# Antibody edits against a CopG family regulator

A phenylalanine flanked by glutamates stands out on the helical surface of this target, a CopG family transcriptional regulator from Cyanophyceae. The binder is an antibody Fv. All structures and binding outcomes here are computed rather than measured.

Target sequence: MKQSTKNALNRAYVSLQRIVNELYREVDKAVDNGDYADVSLLEARAERLFEEAEAIIVVIAEQENGR

Starting design: VH: EVQLVQSGAEVKKPGSSVKVSCKASGYTFNRYAISWVRQAPGQGLEWMGEIIPVLDITYYAQKFQGRVTITADESTSTAYMELSSLRSEDTAVYYCARKVRATDPDGDYWGQGTLVTVSS VL: NFMLTQPHSVSESPGKTVTISCTRSSGNIRAKFLQWYQQRPGSAPTTVIYRGSDRPSGVPDRFSGSIDSSSNSASLTISGLKTEDEADYYCQSYDFTRNSDVFGGGTKLTVL

Predicted starting complex, target first:
Amino acid sequence: MKQSTKNALNRAYVSLQRIVNELYREVDKAVDNGDYADVSLLEARAERLFEEAEAIIVVIAEQENGR
Amino acid sequence: EVQLVQSGAEVKKPGSSVKVSCKASGYTFNRYAISWVRQAPGQGLEWMGEIIPVLDITYYAQKFQGRVTITADESTSTAYMELSSLRSEDTAVYYCARKVRATDPDGDYWGQGTLVTVSS
Amino acid sequence: NFMLTQPHSVSESPGKTVTISCTRSSGNIRAKFLQWYQQRPGSAPTTVIYRGSDRPSGVPDRFSGSIDSSSNSASLTISGLKTEDEADYYCQSYDFTRNSDVFGGGTKLTVL
């Protein structure tokens, strides 16, 4: 894997984590406000994006270890 | 099998630093985060920080920000935690743990612990 | 930031059932990011429940975990108590706003 591709994936991970953190902050606000429909909506999106961020770690590690 | 083997016990003076090592085996080292957790005598577990080795990304508990440095050496499959400006309240057992990933079974794996005693 | 509150201690007789609670102070308790650890005296913690209710291989099925969203709490239930279950138990979750693990204060289980 080219270093530029690894750098792009690394930046993608950081950006996704920032978005996930923002969504979970909104989940916690929605819980505190009793907006439980919004809790479900936000949490579902946050979990999906968290899984995509985790998948980036796996991809980079596989390329680094499998070369 | 997954194993995390830590360096031996240390006795330190106030104001000094300690560096604890955590050598991992039985899995792909850089794929998993390594976290550091300490436990003062008779007290509970306290998270200090973690590293994701393949990304070289670290997170630190606010309490330890500025005093703790967590690193990893992929060539030796070893993580390190360094705590500076030691005080008597830093006397604790220090653990490393390999963090579970979303699809992995069996949860986290823990090292055996390293006793650090800070005394004058 | 949030806290996880556990009872300081619980006790019960061999063969009985005990439940240890873990209550999150604010925001949402999230099963996917909730673990339970057992720590016997002088030993490192070991995982007995992860993701709220999953058991690692080798953990007896008398250990179970559950979430109660209405009370914002998790529970570790141990049935058929054995003297070997005498240990400290910690719940743990994750704080996404601080990128930090959060531990409960721990519960000492005594088997009488």

Numbering runs sequentially along each chain. Antibody residues are marked heavy-chain or light-chain, and numbered residues without a chain label belong to the target.

## Heavy-chain R31W/light-chain N99Y

Heavy-chain Arg31 rests against the target's Val58 and Ala61, and light-chain Asn99 hydrogen-bonds to Asn21. Would aromatics at both positions give a better binder than the starting design?

No, the prediction is an equivalent binder, so the starting design stays. The tryptophan adds contact with Glu62, and the tyrosine lies against Gln17 and Asn21. Lost polar contacts may offset the added packing.

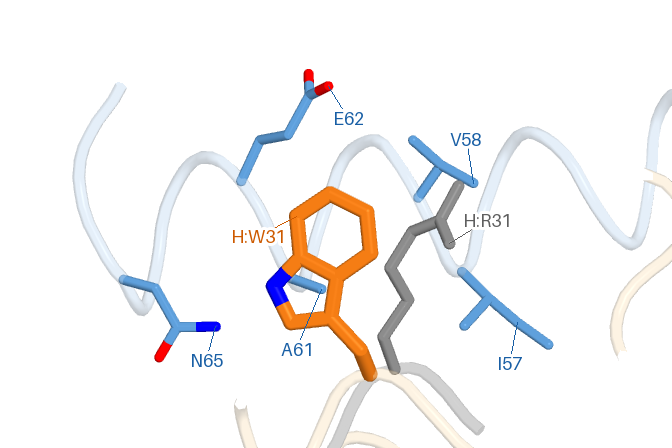
Heavy-chain R31W near Val58, Ala61 and Glu62, with the old side chain gray, the new one orange and target residues blue. Here and below, any dashes link polar atoms that lie close in one sampled model; the discussion ignores those that don't recur across predictions.

## Light-chain R30V/F96E

Light-chain Arg30 touches Tyr24 and forms salt bridges with Asp28 and Glu43, while light-chain Phe96 nestles among Val20, Tyr24 and Phe50. Will the target be bound less tightly with valine and glutamate in their places?

Yes, less tightly in the model. The valine cannot form salt bridges, and the glutamate pairs with Arg25 but abandons the hydrophobic patch. Either loss could explain the decline.

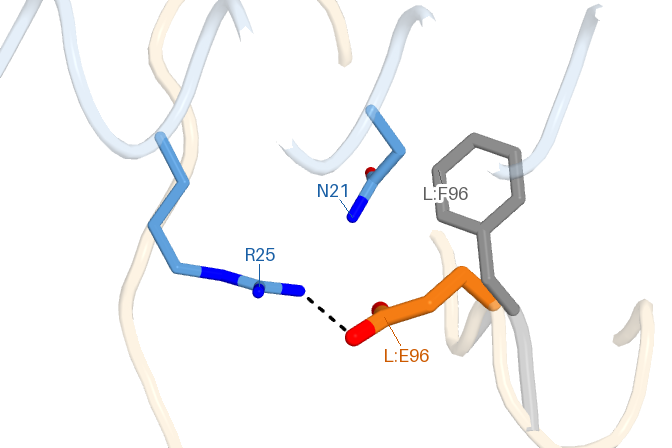
Light-chain F96E beside Asn21 and Arg25, with the old binder laid onto the new pose.

## Light-chain N28Q/T97D

Light-chain Asn28 touches Val31 and hydrogen-bonds to Glu43, and light-chain Thr97 leans on Arg25. Which direction does affinity move with glutamine and aspartate here?

Predicted affinity moves upward, making this the best design so far. The glutamine keeps Val31 and makes a backbone hydrogen bond with Asp28. The aspartate hydrogen-bonds to Asn21 and forms a salt bridge with Arg25. That charge pairing plausibly helps, though neither edit is tested alone.

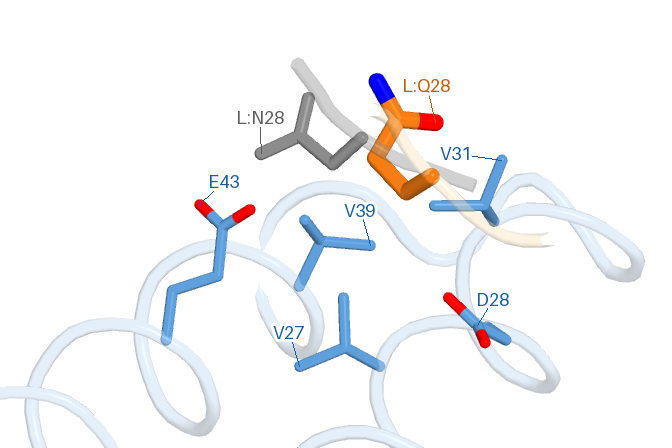
Light-chain N28Q with Asp28, Val31 and Glu43.

## Heavy-chain A102I/light-chain K32G

Heavy-chain Ala102 touches Phe50 and has a backbone hydrogen bond with Glu54, while light-chain Lys32 lies against Glu47. Would isoleucine and glycine improve on the best design so far?

No, they give a worse predicted binder. The isoleucine reaches Phe50 and Glu51 without the backbone bond, and the glycine makes no lasting contact. Removing a positive charge beside the glutamates may be costly.

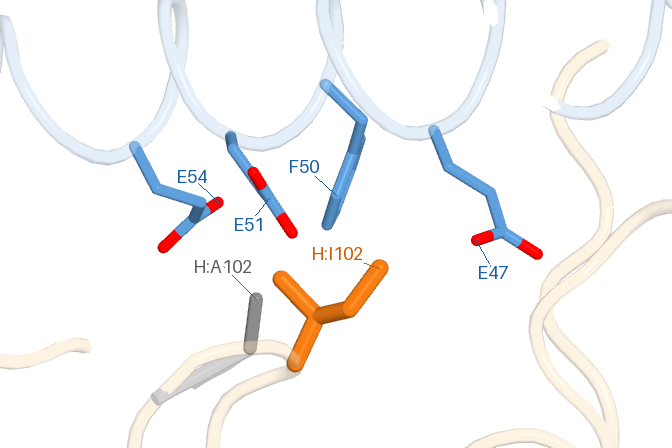
Heavy-chain A102I among Glu47, Phe50, Glu51 and Glu54.

## Heavy-chain I57L/light-chain Q28S

Heavy-chain Ile57 contacts Tyr13, and light-chain Gln28 contacts Asp28 and Val31. Will the target be held less tightly after a switch to leucine and serine?

No, it is modelled as held equally tightly, and the edits are not kept. The leucine still meets Tyr13. The serine keeps the backbone bond with Asp28 but loses Val31, which suggests that this contact matters little.

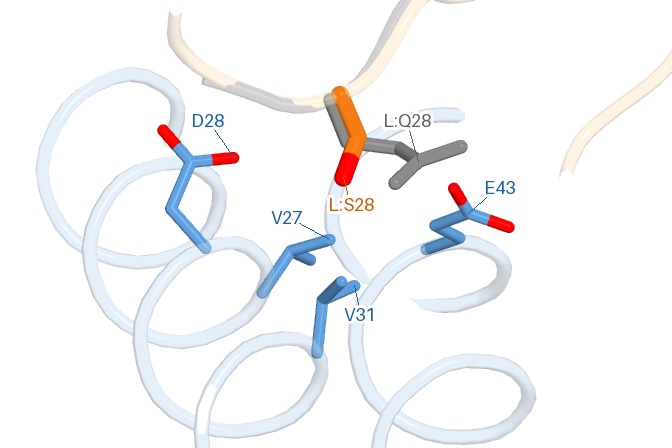
Light-chain Q28S near Asp28 and Val31.

## Heavy-chain V54Y/light-chain K32H

Heavy-chain Val54 fits against the target's Ile57, Ile60 and Ala61, and light-chain Lys32 touches Glu47. Which way does affinity move with tyrosine and histidine?

Steeply downward, by prediction. The tyrosine reaches Glu64 but leaves the target's Ile57, and heavy-chain Asn30 loses its bond to Asn65. The histidine hydrogen-bonds to Glu51 but is probably mostly uncharged. Excess bulk, lost charge or both may be responsible.

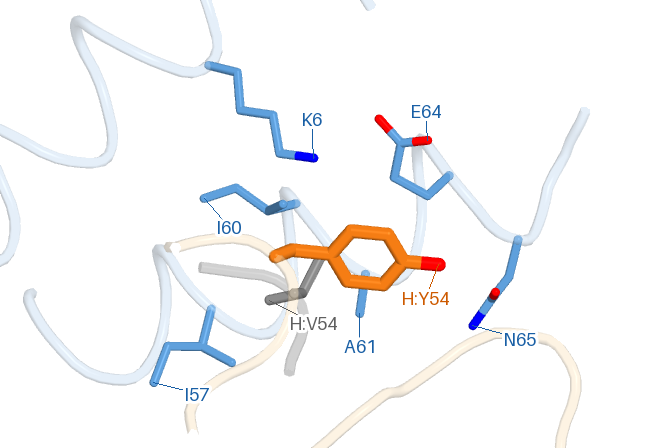
Heavy-chain V54Y with the target's Lys6, Ile57, Ile60, Ala61 and Glu64.

## Heavy-chain A102Q/light-chain F96V

Heavy-chain Ala102 and light-chain Phe96 both touch Phe50, and the latter also meets Val20, Asn21 and Tyr24. Would ordering the glutamine and valine variant give a better binder?

No, an equivalent one is expected, so neither edit is retained. The glutamine touches Phe50, the valine holds on to Tyr24 and Asn21, and light-chain Lys32 gains a salt bridge with Glu51. A smaller hydrophobic residue seems tolerable in place of the ring, at least in this pairing.

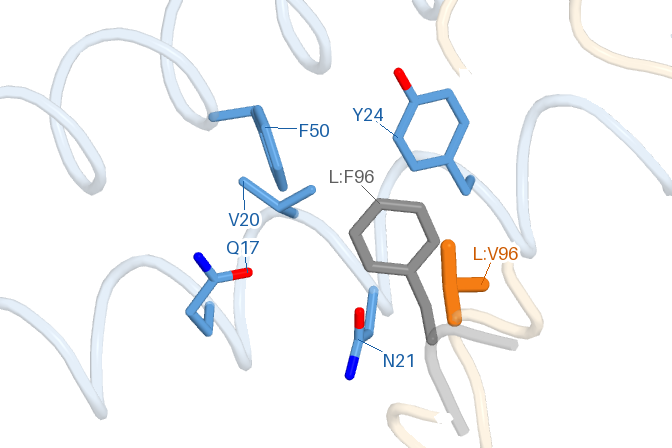
Light-chain F96V with Val20, Asn21, Tyr24 and Phe50.

## Heavy-chain A102L/light-chain K32D

Heavy-chain Ala102 contacts Phe50 and Glu54, and light-chain Lys32 contacts Glu47. Will leucine and aspartate leave the target less tightly bound?

Yes, far less tightly in the prediction. The leucine lies against Phe50 and Glu51, while the aspartate puts a negative charge close to Glu47. Repulsion is a likely cause, although this variant cannot separate the edits.

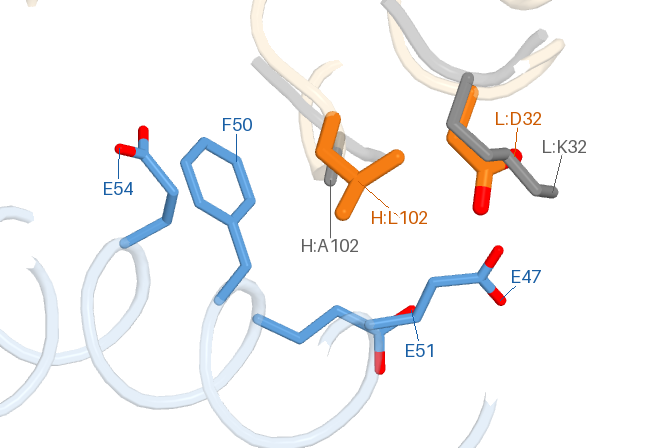
Heavy-chain A102L/light-chain K32D with Glu47, Phe50, Glu51 and Glu54.

## Light-chain Q28S/D97N

Light-chain Gln28 meets Asp28 and Val31, and light-chain Asp97 bonds with Asn21 and Arg25. Where does affinity go with serine and asparagine?

Computed affinity goes down. The serine again loses Val31, and the asparagine touches Arg25 without a salt bridge. Since the same serine is tolerated in an earlier variant, the missing negative charge is the likelier cause.

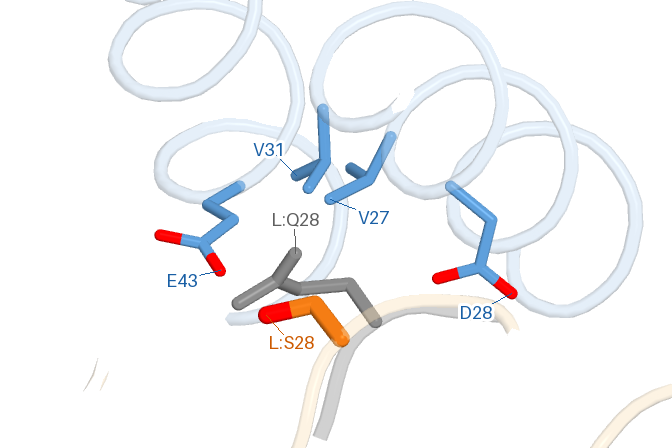
Light-chain Q28S beside Val27, Asp28, Val31 and Glu43.

## Heavy-chain R101S/light-chain D101N

Heavy-chain Arg101 rests on Glu54, whereas light-chain Asp101 has no consistent target contact. Would serine and asparagine make a better binder?

No, the modelled binder is equivalent, and the best design so far stands. The serine only grazes Glu54, and the asparagine stays out of the interface. Neither original side chain appears essential.

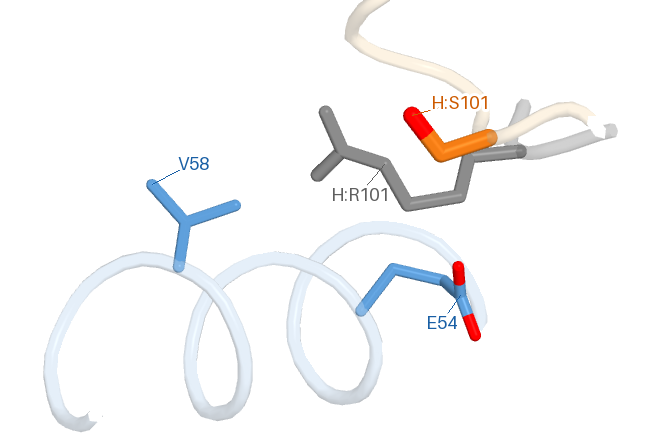
Heavy-chain R101S near Glu54 and Val58.

## Heavy-chain N30F/Y59W

Heavy-chain Asn30 hydrogen-bonds to Asn65, and heavy-chain Tyr59 just brushes Tyr13. Will the grip on the target loosen with phenylalanine and tryptophan?

Yes, it is predicted to loosen. The phenylalanine spreads over Ala61, Glu64 and Asn65, and the tryptophan finds no stable partner. Packing on this largely polar patch may be a poor exchange for the hydrogen bond.

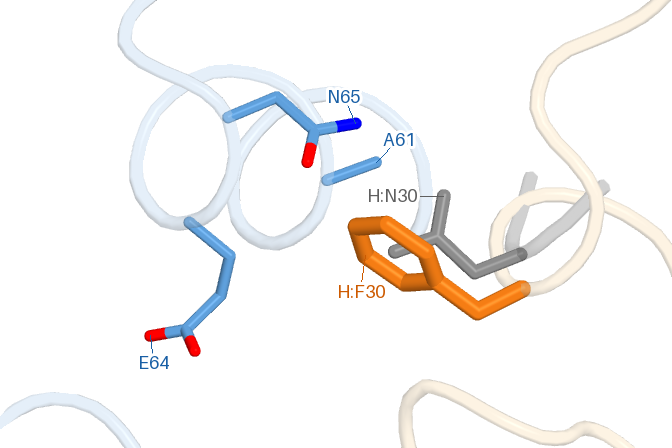
Heavy-chain N30F with Ala61, Glu64 and Asn65.

## Light-chain F33Y/N99R

Light-chain Phe33 sits against Tyr24 and Phe50, while light-chain Asn99 now has no persistent contact. In which direction do tyrosine and arginine move affinity?

Upward in the model, and this variant becomes the best design so far. The tyrosine keeps the ring packing and adds a hydrogen bond to Tyr24, and the arginine reaches Gln17. Salt bridges also form from heavy-chain Arg101 to Glu54 and from light-chain Lys32 to Glu51, so the gain may have several sources.

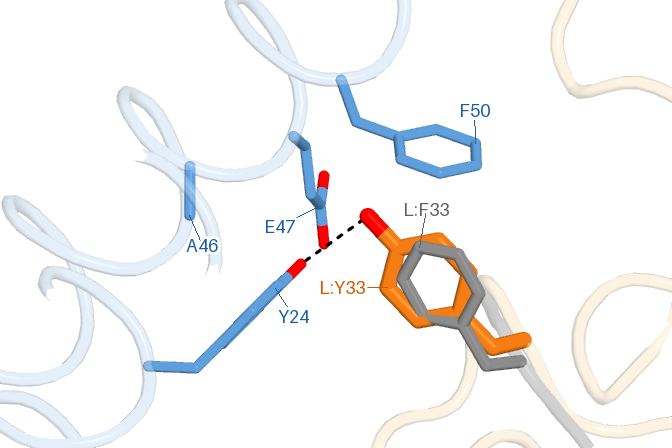
Light-chain F33Y beside Tyr24 and Phe50.

## Heavy-chain R101G/light-chain Y33F

Heavy-chain Arg101 pairs with Glu54 and touches the target's Ile57, and light-chain Tyr33 hydrogen-bonds to Tyr24. Would glycine and a return to phenylalanine give a better binder?

No, an equivalent one by prediction, so the edits are set aside. The glycine hardly reaches Glu54, and the phenylalanine keeps Tyr24 and Phe50 without the hydrogen bond. The hydroxyl thus looks dispensable, hinting that light-chain Arg99 contributes to the preceding gain.

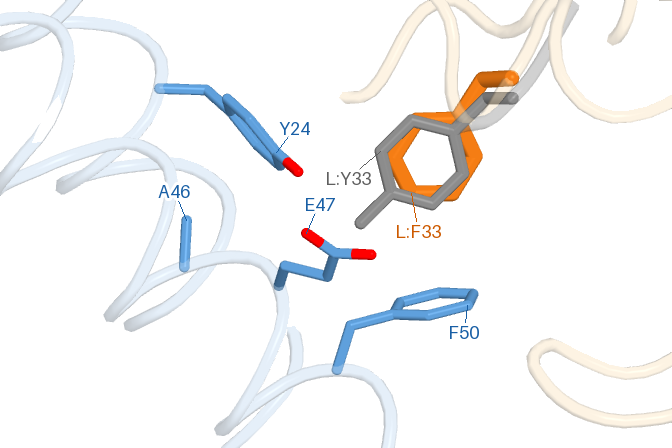
Light-chain Y33F with Tyr24, Ala46, Glu47 and Phe50.

## Heavy-chain R101A/light-chain R30W

Heavy-chain Arg101 forms a salt bridge with Glu54, and light-chain Arg30 forms one with Asp28 while lying along Tyr24. Will the target be bound less tightly with alanine and tryptophan?

Yes, much less tightly, as modelled. The alanine loses contact, and the tryptophan meets Tyr24 and Glu47 but has no charge to offer Asp28. Because serine and glycine are tolerated at heavy-chain position 101, suspicion falls on the light-chain edit.

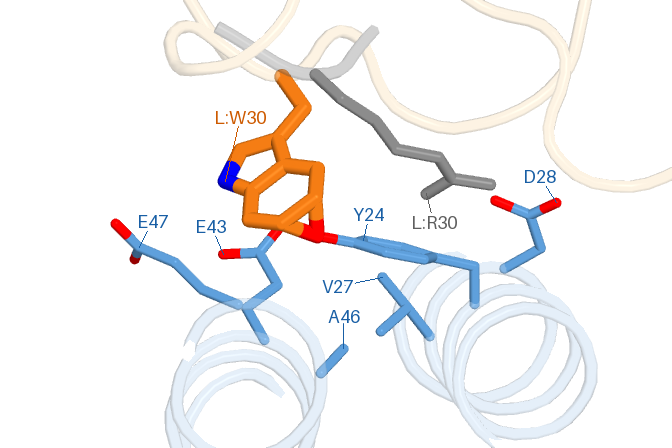
Light-chain R30W among Tyr24, Asp28, Glu43 and Glu47.

## Heavy-chain I57T/light-chain F96R

Heavy-chain Ile57 touches Tyr13, and light-chain Phe96 covers Val20, Asn21, Tyr24 and Phe50. Which way does affinity shift with threonine and arginine?

Predicted affinity falls sharply. The threonine loses Tyr13. The arginine keeps the ring's neighbours and hydrogen-bonds to Gln17 and Asn21, but burying a charge in a hydrophobic patch may cost more than those bonds return.

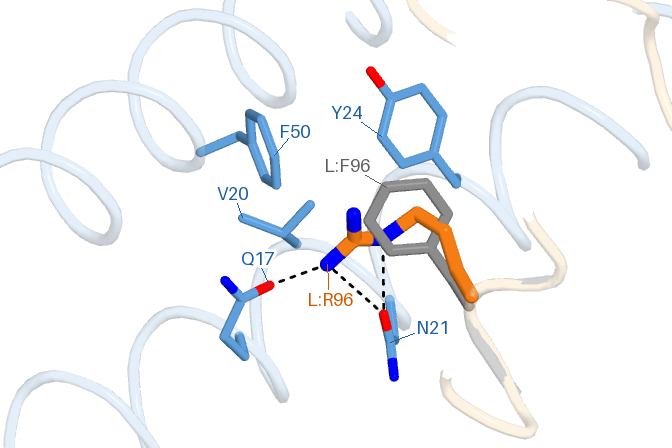
Light-chain F96R with Gln17, Val20, Asn21, Tyr24 and Phe50.

## Light-chain R30W/D97H

Light-chain Arg30 pairs with Asp28, and light-chain Asp97 with Arg25. Would tryptophan and histidine yield a better binder?

No, a far worse one is predicted. The tryptophan lies against Glu43 and Glu47, and the histidine against Tyr24 and Arg25. The original salt bridges are gone, and as in earlier variants, packing seems a poor substitute for complementary charge here.

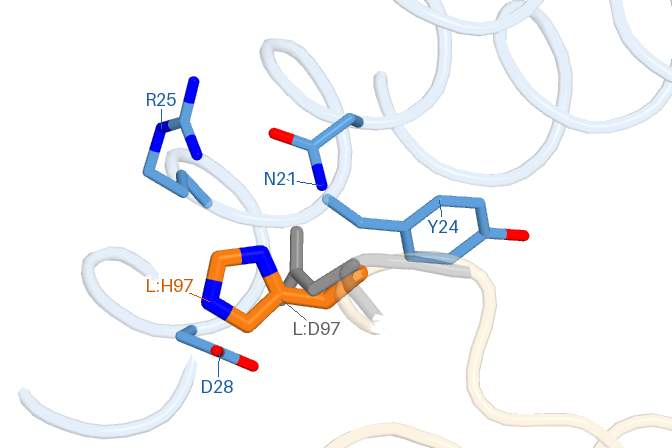
Light-chain D97H near Asn21, Tyr24 and Arg25, with the old binder laid onto the new pose.

## Heavy-chain R101M/light-chain Q28N

Heavy-chain Arg101 contacts the target's Glu54 and Ile57, and light-chain Gln28 contacts Asp28 and Val31. Will binding be less tight with methionine and asparagine?

No, it is computed to be equally tight, and the edits are not carried forward. The methionine trades the salt bridge for contact with Val58, and the asparagine adds a hydrogen bond to Glu43. Both positions appear permissive.

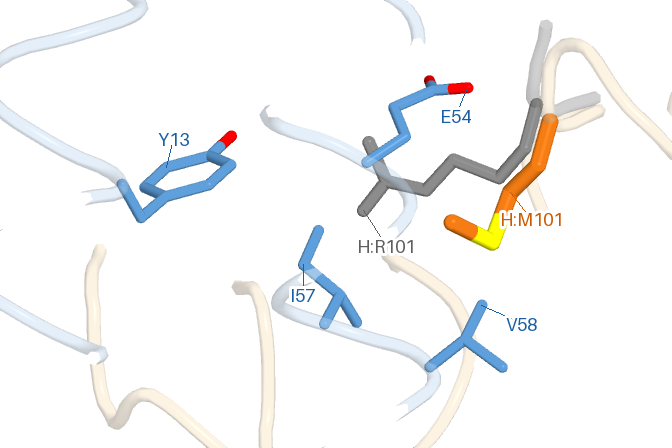
Heavy-chain R101M with the target's Glu54, Ile57 and Val58.

## Heavy-chain V100A/A102L

Heavy-chain Val100 makes no regular target contact, and heavy-chain Ala102 touches Phe50. Which direction does affinity take with alanine and leucine, respectively?

Upward, by prediction, and both edits are kept. The new alanine skims Glu54, while the leucine covers Phe50 and Glu51 and makes a backbone hydrogen bond with Glu54. The smaller neighbour may help the leucine settle. This also points to light-chain K32D as the trouble in the earlier variant with this leucine, though the backgrounds differ.

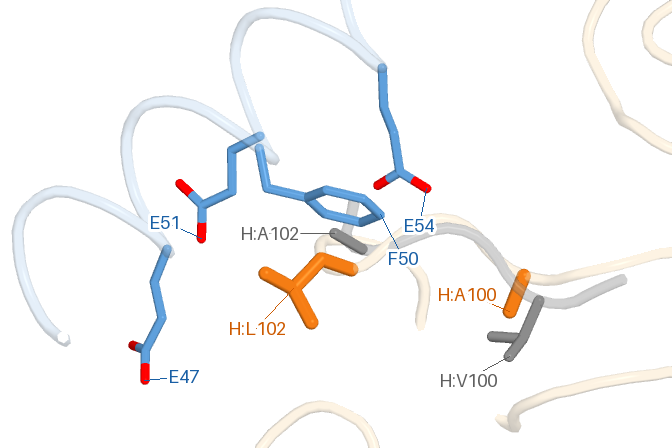
Heavy-chain V100A/A102L with Glu47, Phe50, Glu51 and Glu54.

## The resulting design and the target's preferences

The best design overall carries heavy-chain V100A/A102L and light-chain N28Q/F33Y/T97D/N99R. It is predicted to bind far better than the starting design, and its interface is modelled with confidence.

Final design: VH: EVQLVQSGAEVKKPGSSVKVSCKASGYTFNRYAISWVRQAPGQGLEWMGEIIPVLDITYYAQKFQGRVTITADESTSTAYMELSSLRSEDTAVYYCARKARLTDPDGDYWGQGTLVTVSS VL: NFMLTQPHSVSESPGKTVTISCTRSSGQIRAKYLQWYQQRPGSAPTTVIYRGSDRPSGVPDRFSGSIDSSSNSASLTISGLKTEDEADYYCQSYDFDRRSDVFGGGTKLTVL

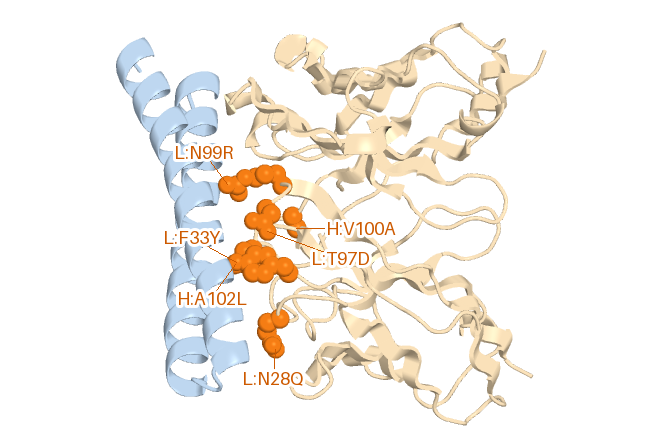
The whole final complex, with the target pale blue, the binder pale orange and side chains that differ from the start as orange spheres.

The predictions favor hydrophobic cover over Val20, Tyr24 and Phe50, supplied by an aromatic ring at light-chain position 33, phenylalanine or perhaps valine at light-chain 96, and leucine at heavy-chain 102 together with alanine at heavy-chain 100. Around this patch they favor complementary charges: light-chain Arg30 for Asp28, light-chain Asp97 for Arg25, and light-chain Lys32 near Glu47 and Glu51. Light-chain Arg99 against Gln17 may also help.

Toward Tyr13 and Ile60, the predictions favor keeping aliphatic residues at heavy-chain 54 and 57, with heavy-chain Asn30 bonding to Asn65. Heavy-chain 101 and light-chain 28 accept varied side chains.

Because the edits come in pairs, these assignments remain inferences. On that basis, the predictions argue against a charge at light-chain 96, large rings at heavy-chain 30 or 54, and removing the charge at light-chain 30, 32 or 97, especially if that puts an acid beside the target's glutamates.